The target was a bacterial 4-hydroxy-4-methyl-2-oxoglutarate aldolase.

Target sequence: MTDEATADVCDRLEGTARTCTAQLRLYGGRVRFGGVIDTVRCREDNVLVRTALSRPGQGRVLVVDGAGSLRTALLGDALALLARDNGWSGVIVHGAVRDVARLRELDFGMAALGSNPHRSGKAGTGTAGEPVSFGEVVFTPGDTVHVDEDGVVLVPRGAD

Starting minibinder sequence: HDIDIDDEGGRPPQTPEEKQAIKNVYKDFNAAELEKNKEWFYAELRKVLAKGDKMSQDDKDDSRFYKRNIKVIDELLEELAQ

Backbone model:
Amino acid sequence: MTDEATADVCDRLEGTARTCTAQLRLYGGRVRFGGVIDTVRCREDNVLVRTALSRPGQGRVLVVDGAGSLRTALLGDALALLARDNGWSGVIVHGAVRDVARLRELDFGMAALGSNPHRSGKAGTGTAGEPVSFGEVVFTPGDTVHVDEDGVVLVPRGAD
Amino acid sequence: HDIDIDDEGGRPPQTPEEKQAIKNVYKDFNAAELEKNKEWFYAELRKVLAKGDKMSQDDKDDSRFYKRNIKVIDELLEELAQ
Repeated sequence: MTDEATADVCDRLEGTARTCTAQLRLYGGRVRFGGVIDTVRCREDNVLVRTALSRPGQGRVLVVDGAGSLRTALLGDALALLARDNGWSGVIVHGAVRDVARLRELDFGMAALGSNPHRSGKAGTGTAGEPVSFGEVVFTPGDTVHVDEDGVVLVPRGAD
Repeated sequence: HDIDIDDEGGRPPQTPEEKQAIKNVYKDFNAAELEKNKEWFYAELRKVLAKGDKMSQDDKDDSRFYKRNIKVIDELLEELAQ
């Protein structure tokens, strides 16, 4: 399921699969990943990201709408390692990450807009478990994503 | 539980909005899942606190994060019990 190339998913599910137009880069060592998603929305504050990733991942992908901010990183090597150890397949970040050299060494999926060495705030603002929108796609908890070097494909729950 | 999870080193308490945002992360958890995640936070908290005088500022920030999650989970468990 999550080993399928995004182009093949698009061909197979023509008319139902959606492609994300945000130009994300792959930062983790796992360059093809996917799974059922959960969501967080936050701006320059990673408390909800960390909270979500501290739960059992069960092969899921966390989709983080960081409002496209590149001013601070929402996720670095420590949190990526936590997520992998908890069984998350990967994270998609509409925003920035850090510790890029270390992320590249980690068998974990990580897609993000870019990087910034500055850490994010820790107030705990944002929302979790609600639909998030970026790249002309709405990511709803329970949908499935496929990620590889070509990009991100979203498949609505029940469509596959 | 022998740890004072209310002691956050004099930092301002969470706002109701911040607390609710964390509660929403757990919205589909049953009591058993909440208890298991709480025990995980306690285990991590004990590791950090065992450092005593050697705690870094990152360790102190981590302990506050663990304590806040434990408190939110306790509130959710109370709500489920009603």

All structures and binding outcomes here were predicted by computation, and none was measured.

In the first step, p.Ile22Val/p.Asp62Thr appeared to impair predicted binding severely. In the starting design, the binder's Asp62, on helix 3, formed a salt bridge with target Arg50, while Ile22, on helix 1, only grazed target Val47, Leu48 and Thr51. The mutant could not be placed reliably on the target. Threonine has no charge to offer an arginine, so the lost pairing seemed the likelier cause, although the two mutations were not separated.

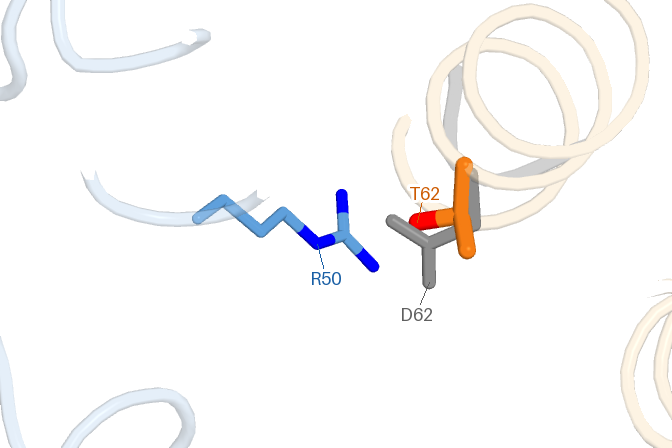
Close-up of p.Asp62Thr beside target Arg50, with the variant laid onto the earlier pose, the old side chain in gray, the new one in orange and target residues in blue. Throughout, dashed lines are the polar contacts of just the one model drawn; the description keeps to bonds found in a majority of the models.

Introduced into the starting binder, p.Asn24Asp was a major setback for predicted binding. Asn24, on helix 1, had only brushed target Ala128, yet the aspartate version had no dependable bound arrangement. The swap added a negative charge with almost no change of shape, and so faint a contact did not explain the result.

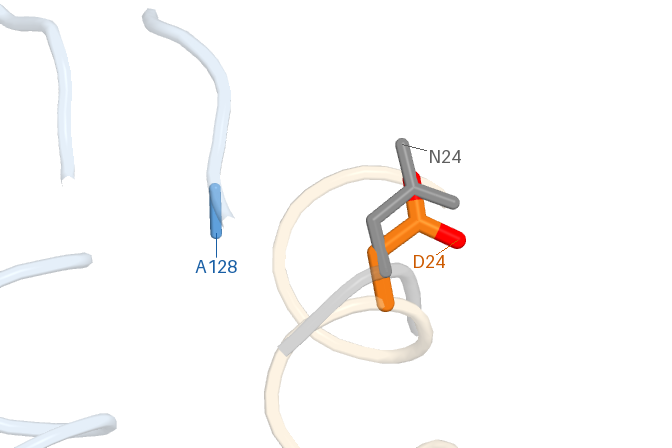
The p.Asn24Asp mutation, shown with target Ala128.

For mutant p.Asp62Tyr/p.Tyr66Gln, predicted binding was sharply diminished. Both helix 3 residues had engaged target Arg50, Asp62 through its salt bridge and Tyr66 through a hydrogen bond, and no convincing complex emerged once they were replaced. As in the first step, this suggested a need for an acid opposite that arginine, but again a second mutation clouded the reading.

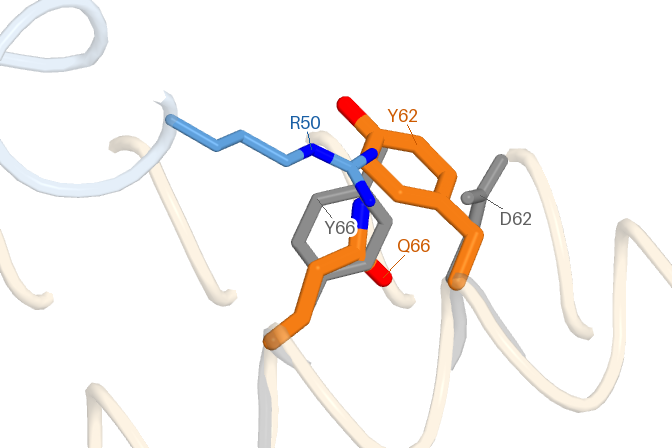
The p.Asp62Tyr/p.Tyr66Gln variant superimposed on the earlier pose, around target Arg50.

Next, p.Asn37Trp/p.Phe41Ser appeared to weaken modelled binding greatly. On binder helix 2, Phe41 had rested against target Ser54, and Asn37 had lightly touched target Ser54, Arg55 and Pro56. The mutant's position on the target was uncertain. Removing the phenyl ring may have cost useful packing, or the tryptophan may have been too large for its surroundings.

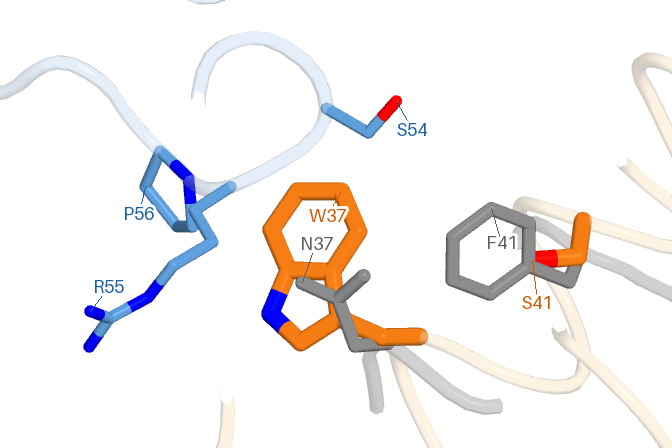
Both sites of p.Asn37Trp/p.Phe41Ser, with target Ser54, Arg55 and Pro56.

Placed in the same binder, p.Ala21Lys/p.Tyr26Glu was a heavy setback for computed binding. On helix 1, Ala21 had sat against target Leu48, and Tyr26 against target Thr51 and Arg55. With both packing residues exchanged for charged ones, the model found no trustworthy pose. Burying a charge is costly, and either mutation could have been responsible.

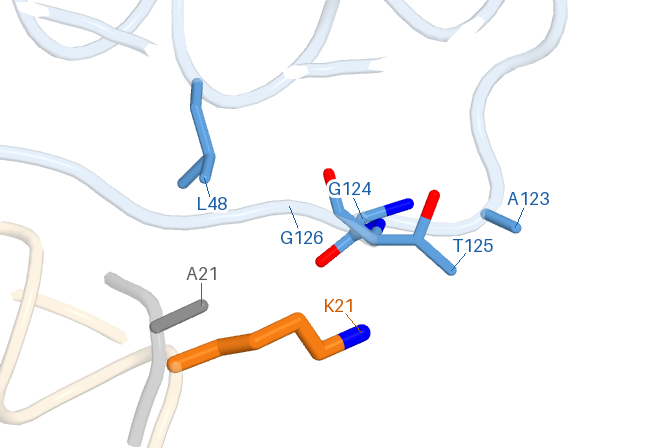
The p.Ala21Lys site, with target Leu48 and the target loop from Ala123 to Gly126.

With mutant p.Ala21Ile, predicted binding was greatly diminished. The contact between binder Ala21 and target Leu48 gave way to a complex that could not be modelled with confidence. Since isoleucine kept the position hydrophobic, size was the plausible problem: there may have been room for little more than a methyl group, which would also fit the lysine result. The starting sequence remained the working design.

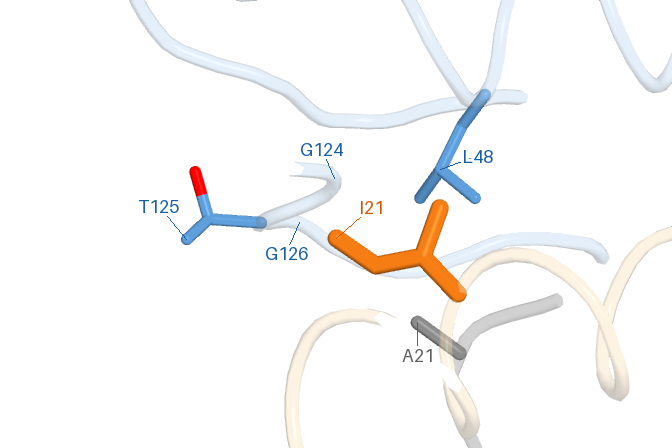
The p.Ala21Ile variant overlaid on the earlier pose, near target Leu48, Gly124, Thr125 and Gly126.

The mutation p.Phe29Met appeared to improve predicted binding. Binder residue 29, in the loop after helix 1, lay against target Arg55 both before and after, so the contacts alone did not explain the gain. A flexible methionine may have been easier to accommodate there than a rigid ring. This variant became the working design.

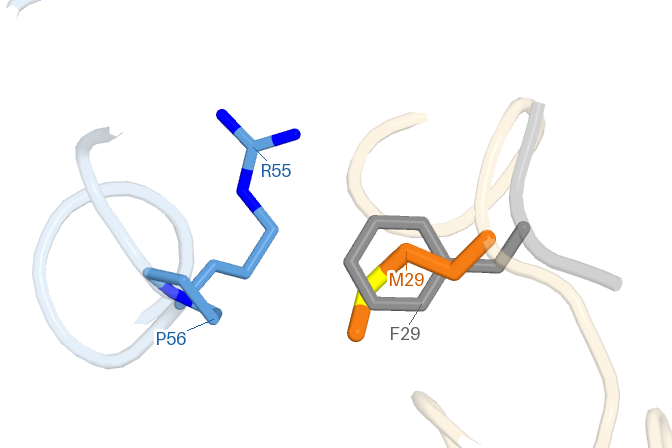
The p.Phe29Met mutation next to target Arg55 and Pro56.

Added to that design, p.Lys27Arg was an improvement for modelled binding. Lys27, in the same binder loop, had donated a hydrogen bond to the backbone of target Gly129. Arginine instead leaned on Gly129 and formed a salt bridge with target Asp38, probably helped by its longer reach and broad guanidinium group. Nearby, binder Asp28 gained a salt bridge with target Arg55, and binder Asn37 replaced Val25 and Tyr26 in packing against that arginine. Binder Asn24 also settled against target Ala128. The mutation was carried forward.

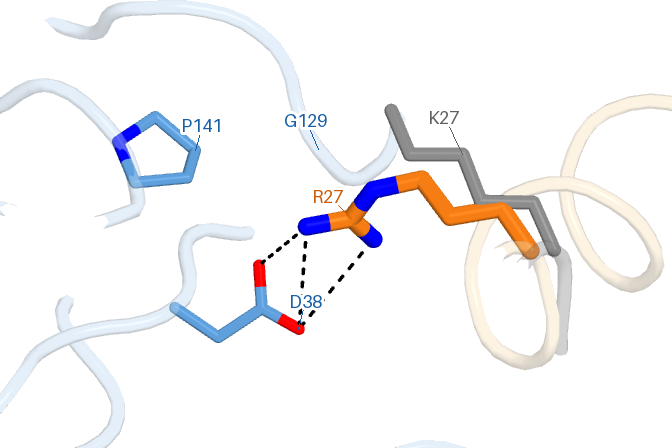
The p.Lys27Arg mutation among target Asp38, Gly129 and Pro141.

For mutant p.Trp40Val/p.Asp58Gln, computed binding was much diminished. Binder Trp40, on helix 2, had packed against target Leu82, and binder Asp58, on helix 3, had paired with target Arg119. The mutant adopted another pose, with Val40 against target Val47 and Thr51 and the new glutamine only skimming target Arg55, Gln58 and Arg60. The large ring, the salt bridge or both had presumably helped to set the original orientation.

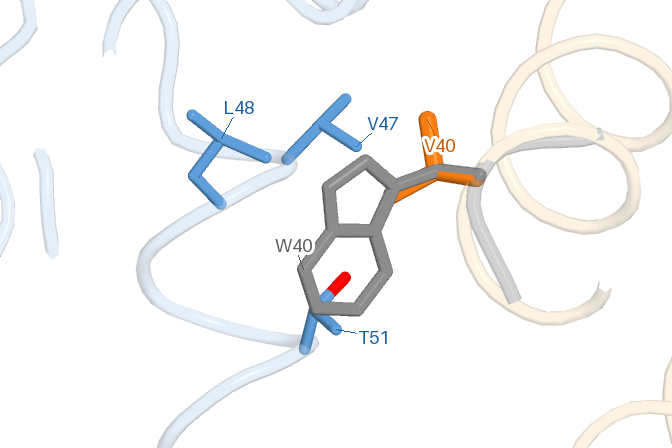
The p.Trp40Val site with target Val47, Leu48 and Thr51, the old binder laid onto the new pose.

On its own, p.Asn37Asp appeared to impair predicted binding. In the working design, Asn37 hydrogen-bonded to the backbone of target Ser54 and packed against target Arg55. Aspartate kept only glancing contact with target Arg55 and Pro56. Binder Asp28 lost its salt bridge to that arginine, although binder Val25 and Tyr26 regained their packing on it. The likely lesson was that this position needed a hydrogen bond donor, which an amide has and a carboxylate lacks.

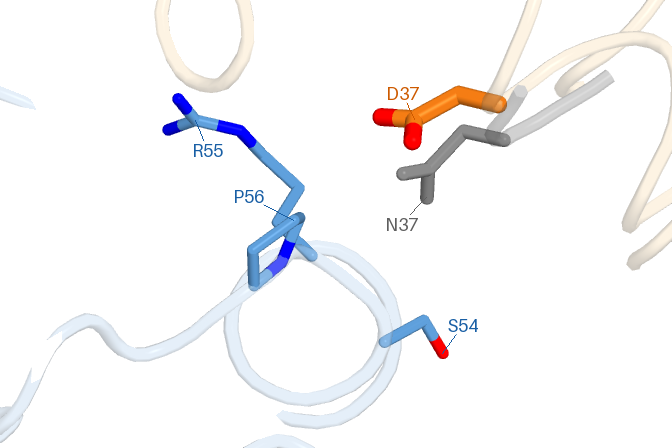
The p.Asn37Asp mutation facing target Ser54, Arg55 and Pro56.

Introduced together, p.Ile22Met/p.Arg64Val were an improvement for predicted binding. Met22 made only marginal contact with target Leu48 and Thr51, as isoleucine had, and also brushed target Val47. Binder residue 64, on helix 3, had no persistent target contact in either form. Elsewhere, binder Glu18 gained packing against target Thr125. These small shifts did not clearly explain the gain or assign it to either mutation, and both entered the working design.

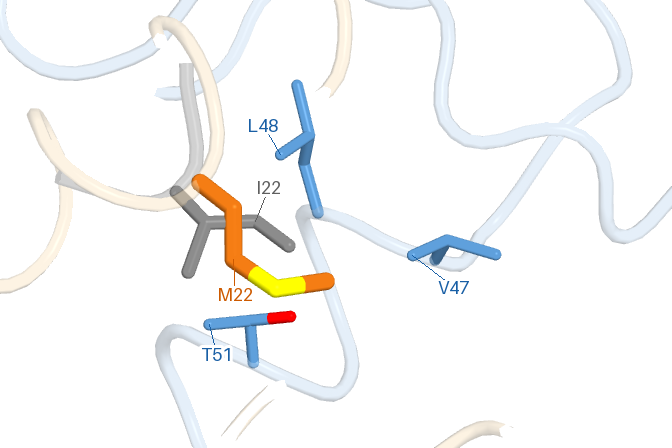
The p.Ile22Met site alongside target Val47, Leu48 and Thr51.

In mutant p.Met29Gly, modelled binding was essentially preserved. Glycine hardly reached target Arg55, where methionine had packed. Binder Asn37 also lost its packing there, and binder Asp28 lost a salt bridge it had by then formed with target Arg60. In apparent compensation, binder Tyr26 packed against target Arg55, binder Glu33 paired with its charge, and binder Val25 met target Ala128. The earlier gain at position 29 may therefore have owed more to removing phenylalanine than to adding methionine. The working design kept Met29.

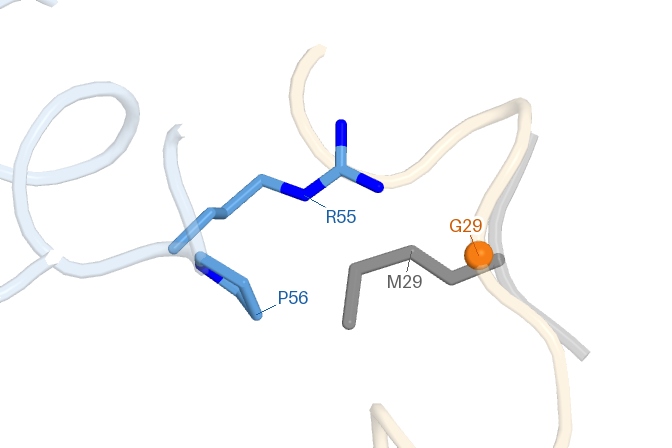
The p.Met29Gly mutation, shown with target Arg55 and Pro56.

Then p.Val25Gln appeared to impair computed binding severely. Val25, on helix 1, had packed against target Thr51 and Ala52 and made a backbone hydrogen bond to target Arg55. Glutamine kept that bond and the Thr51 packing, and even hydrogen-bonded to the threonine, but the Ala52 contact disappeared and the binder sat differently. This stretch of target helix seemed to suit a compact, nonpolar side chain better than a long polar one.

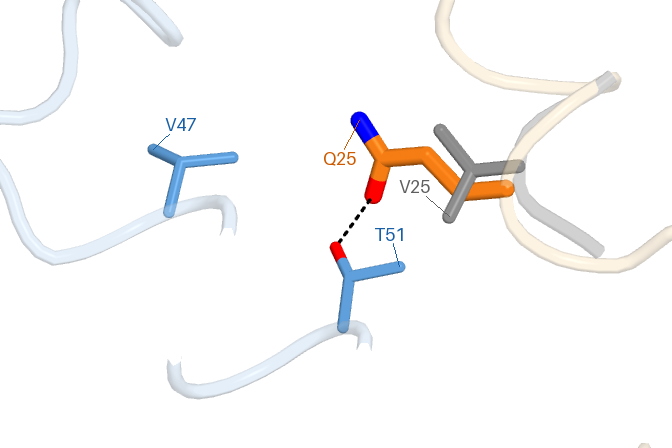
The p.Val25Gln site near target Val47 and Thr51, with the old binder superimposed on the new pose.

Introduced into the working design, p.Glu33Asp/p.Asn37Gln was a neutral change for predicted binding. On helix 2, Glu33 had only grazed target Gln58, and the shorter aspartate made no lasting contact. Gln37 stopped packing against target Arg55 but retained the hydrogen bond to the backbone of target Ser54, supporting the idea that the amide was what mattered. Binder Val25 and Tyr26 picked up packing on target Arg55, and binder Trp40 on target Ser54, while binder Asp28 lost its bridge to target Arg60. Neither mutation was kept.

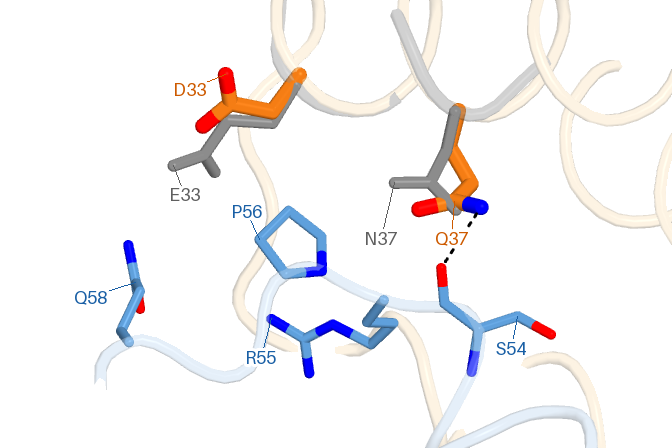
Both sites of p.Glu33Asp/p.Asn37Gln, with target Ser54, Arg55, Pro56 and Gln58.

For mutant p.Glu18Leu/p.Phe65Leu, predicted binding was diminished. Phe65, on helix 3, had spanned target Val47, Arg50 and Thr51, whereas leucine packed only against Arg50. On helix 1, Leu18 kept the contact with target Gly124 but traded target Thr125 for Leu48. Binder Asp28 again lost its bridge to target Arg60. A new hydrogen bond from binder Asn24 to the backbone of target Ala128, and extra packing by binder Val25 and Trp40, did not make up the difference. Reduced coverage of the target helix was a plausible cause, though neither mutation was tested alone.

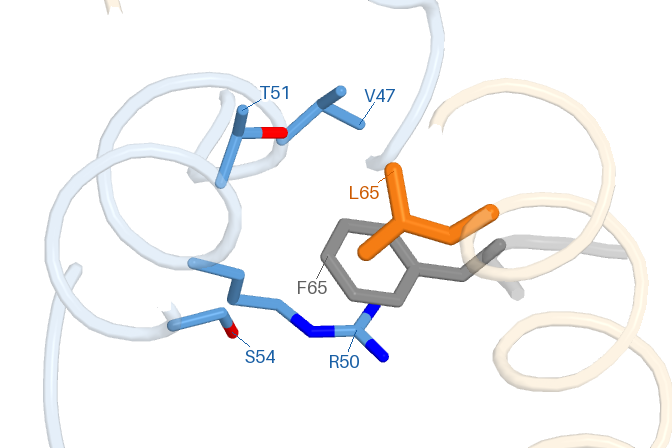
The p.Phe65Leu site opposite target Val47, Arg50, Thr51 and Ser54.

The mutation p.Tyr66His appeared to have no appreciable effect on modelled binding. Binder Tyr66 had hydrogen-bonded to target Arg50 at the start, but in the working design it merely brushed that residue, and histidine did the same. Binder Trp40 gained packing against target Ser54. There was seemingly little contact to lose at position 66, and the tyrosine stayed.

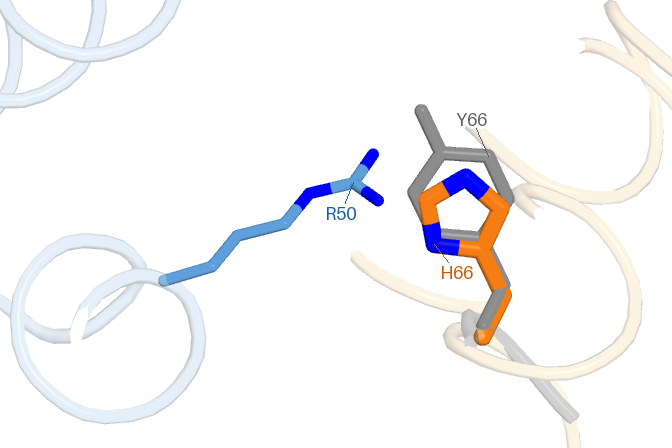
The p.Tyr66His mutation beside target Arg50.

The best design overall carried p.Ile22Met/p.Lys27Arg/p.Phe29Met/p.Arg64Val. Its predicted binding was far better than that of the start, and its interface was modelled with confidence.

Final sequence: HDIDIDDEGGRPPQTPEEKQAMKNVYRDMNAAELEKNKEWFYAELRKVLAKGDKMSQDDKDDSVFYKRNIKVIDELLEELAQ

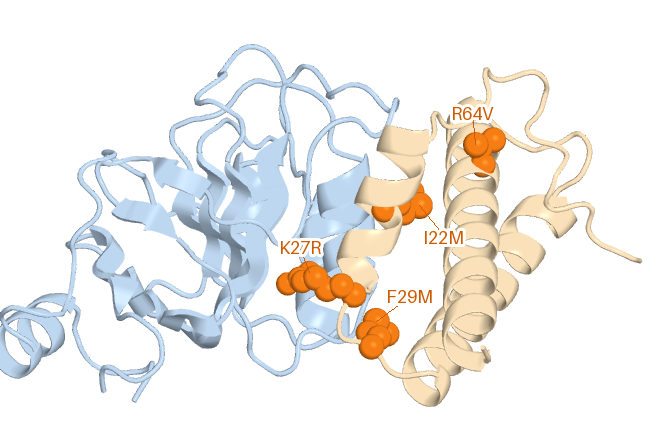
The whole final complex, with the target in pale blue, the binder in pale orange and side chains that differ from the start as orange spheres.

Taken together, the predictions favored a binder that packed closely against the target helix running through Val47 to Ser54 and matched the charges around it. On binder helix 1, that meant a small residue at 21 against target Leu48, a compact nonpolar one at 25 against target Thr51 and Ala52, and asparagine over aspartate at 24. The binder's aromatic Tyr26, Trp40, Phe41 and Phe65 supplied further packing, while its Asp58 and Asp62 paired with target Arg119 and Arg50, respectively. These six looked worth keeping, though each was changed only alongside another mutation.

The predictions also favored arginine at binder position 27 to reach target Asp38, and an amide at 37 to bond with the backbone of target Ser54. Binder Asp28, never varied, bridged target Arg55 and Arg60. Methionine at 22 and valine at 64 were favored as a pair, and there was latitude for glycine at 29, aspartate at 33 (tried with glutamine at 37) and histidine at 66. The choices to avoid in the binder, on these predictions, were bulk at 21, a long polar side chain at 25, aspartate at 24 or 37, phenylalanine at 29, and changes that stripped away the main aromatic packing or the acids facing the target's arginines.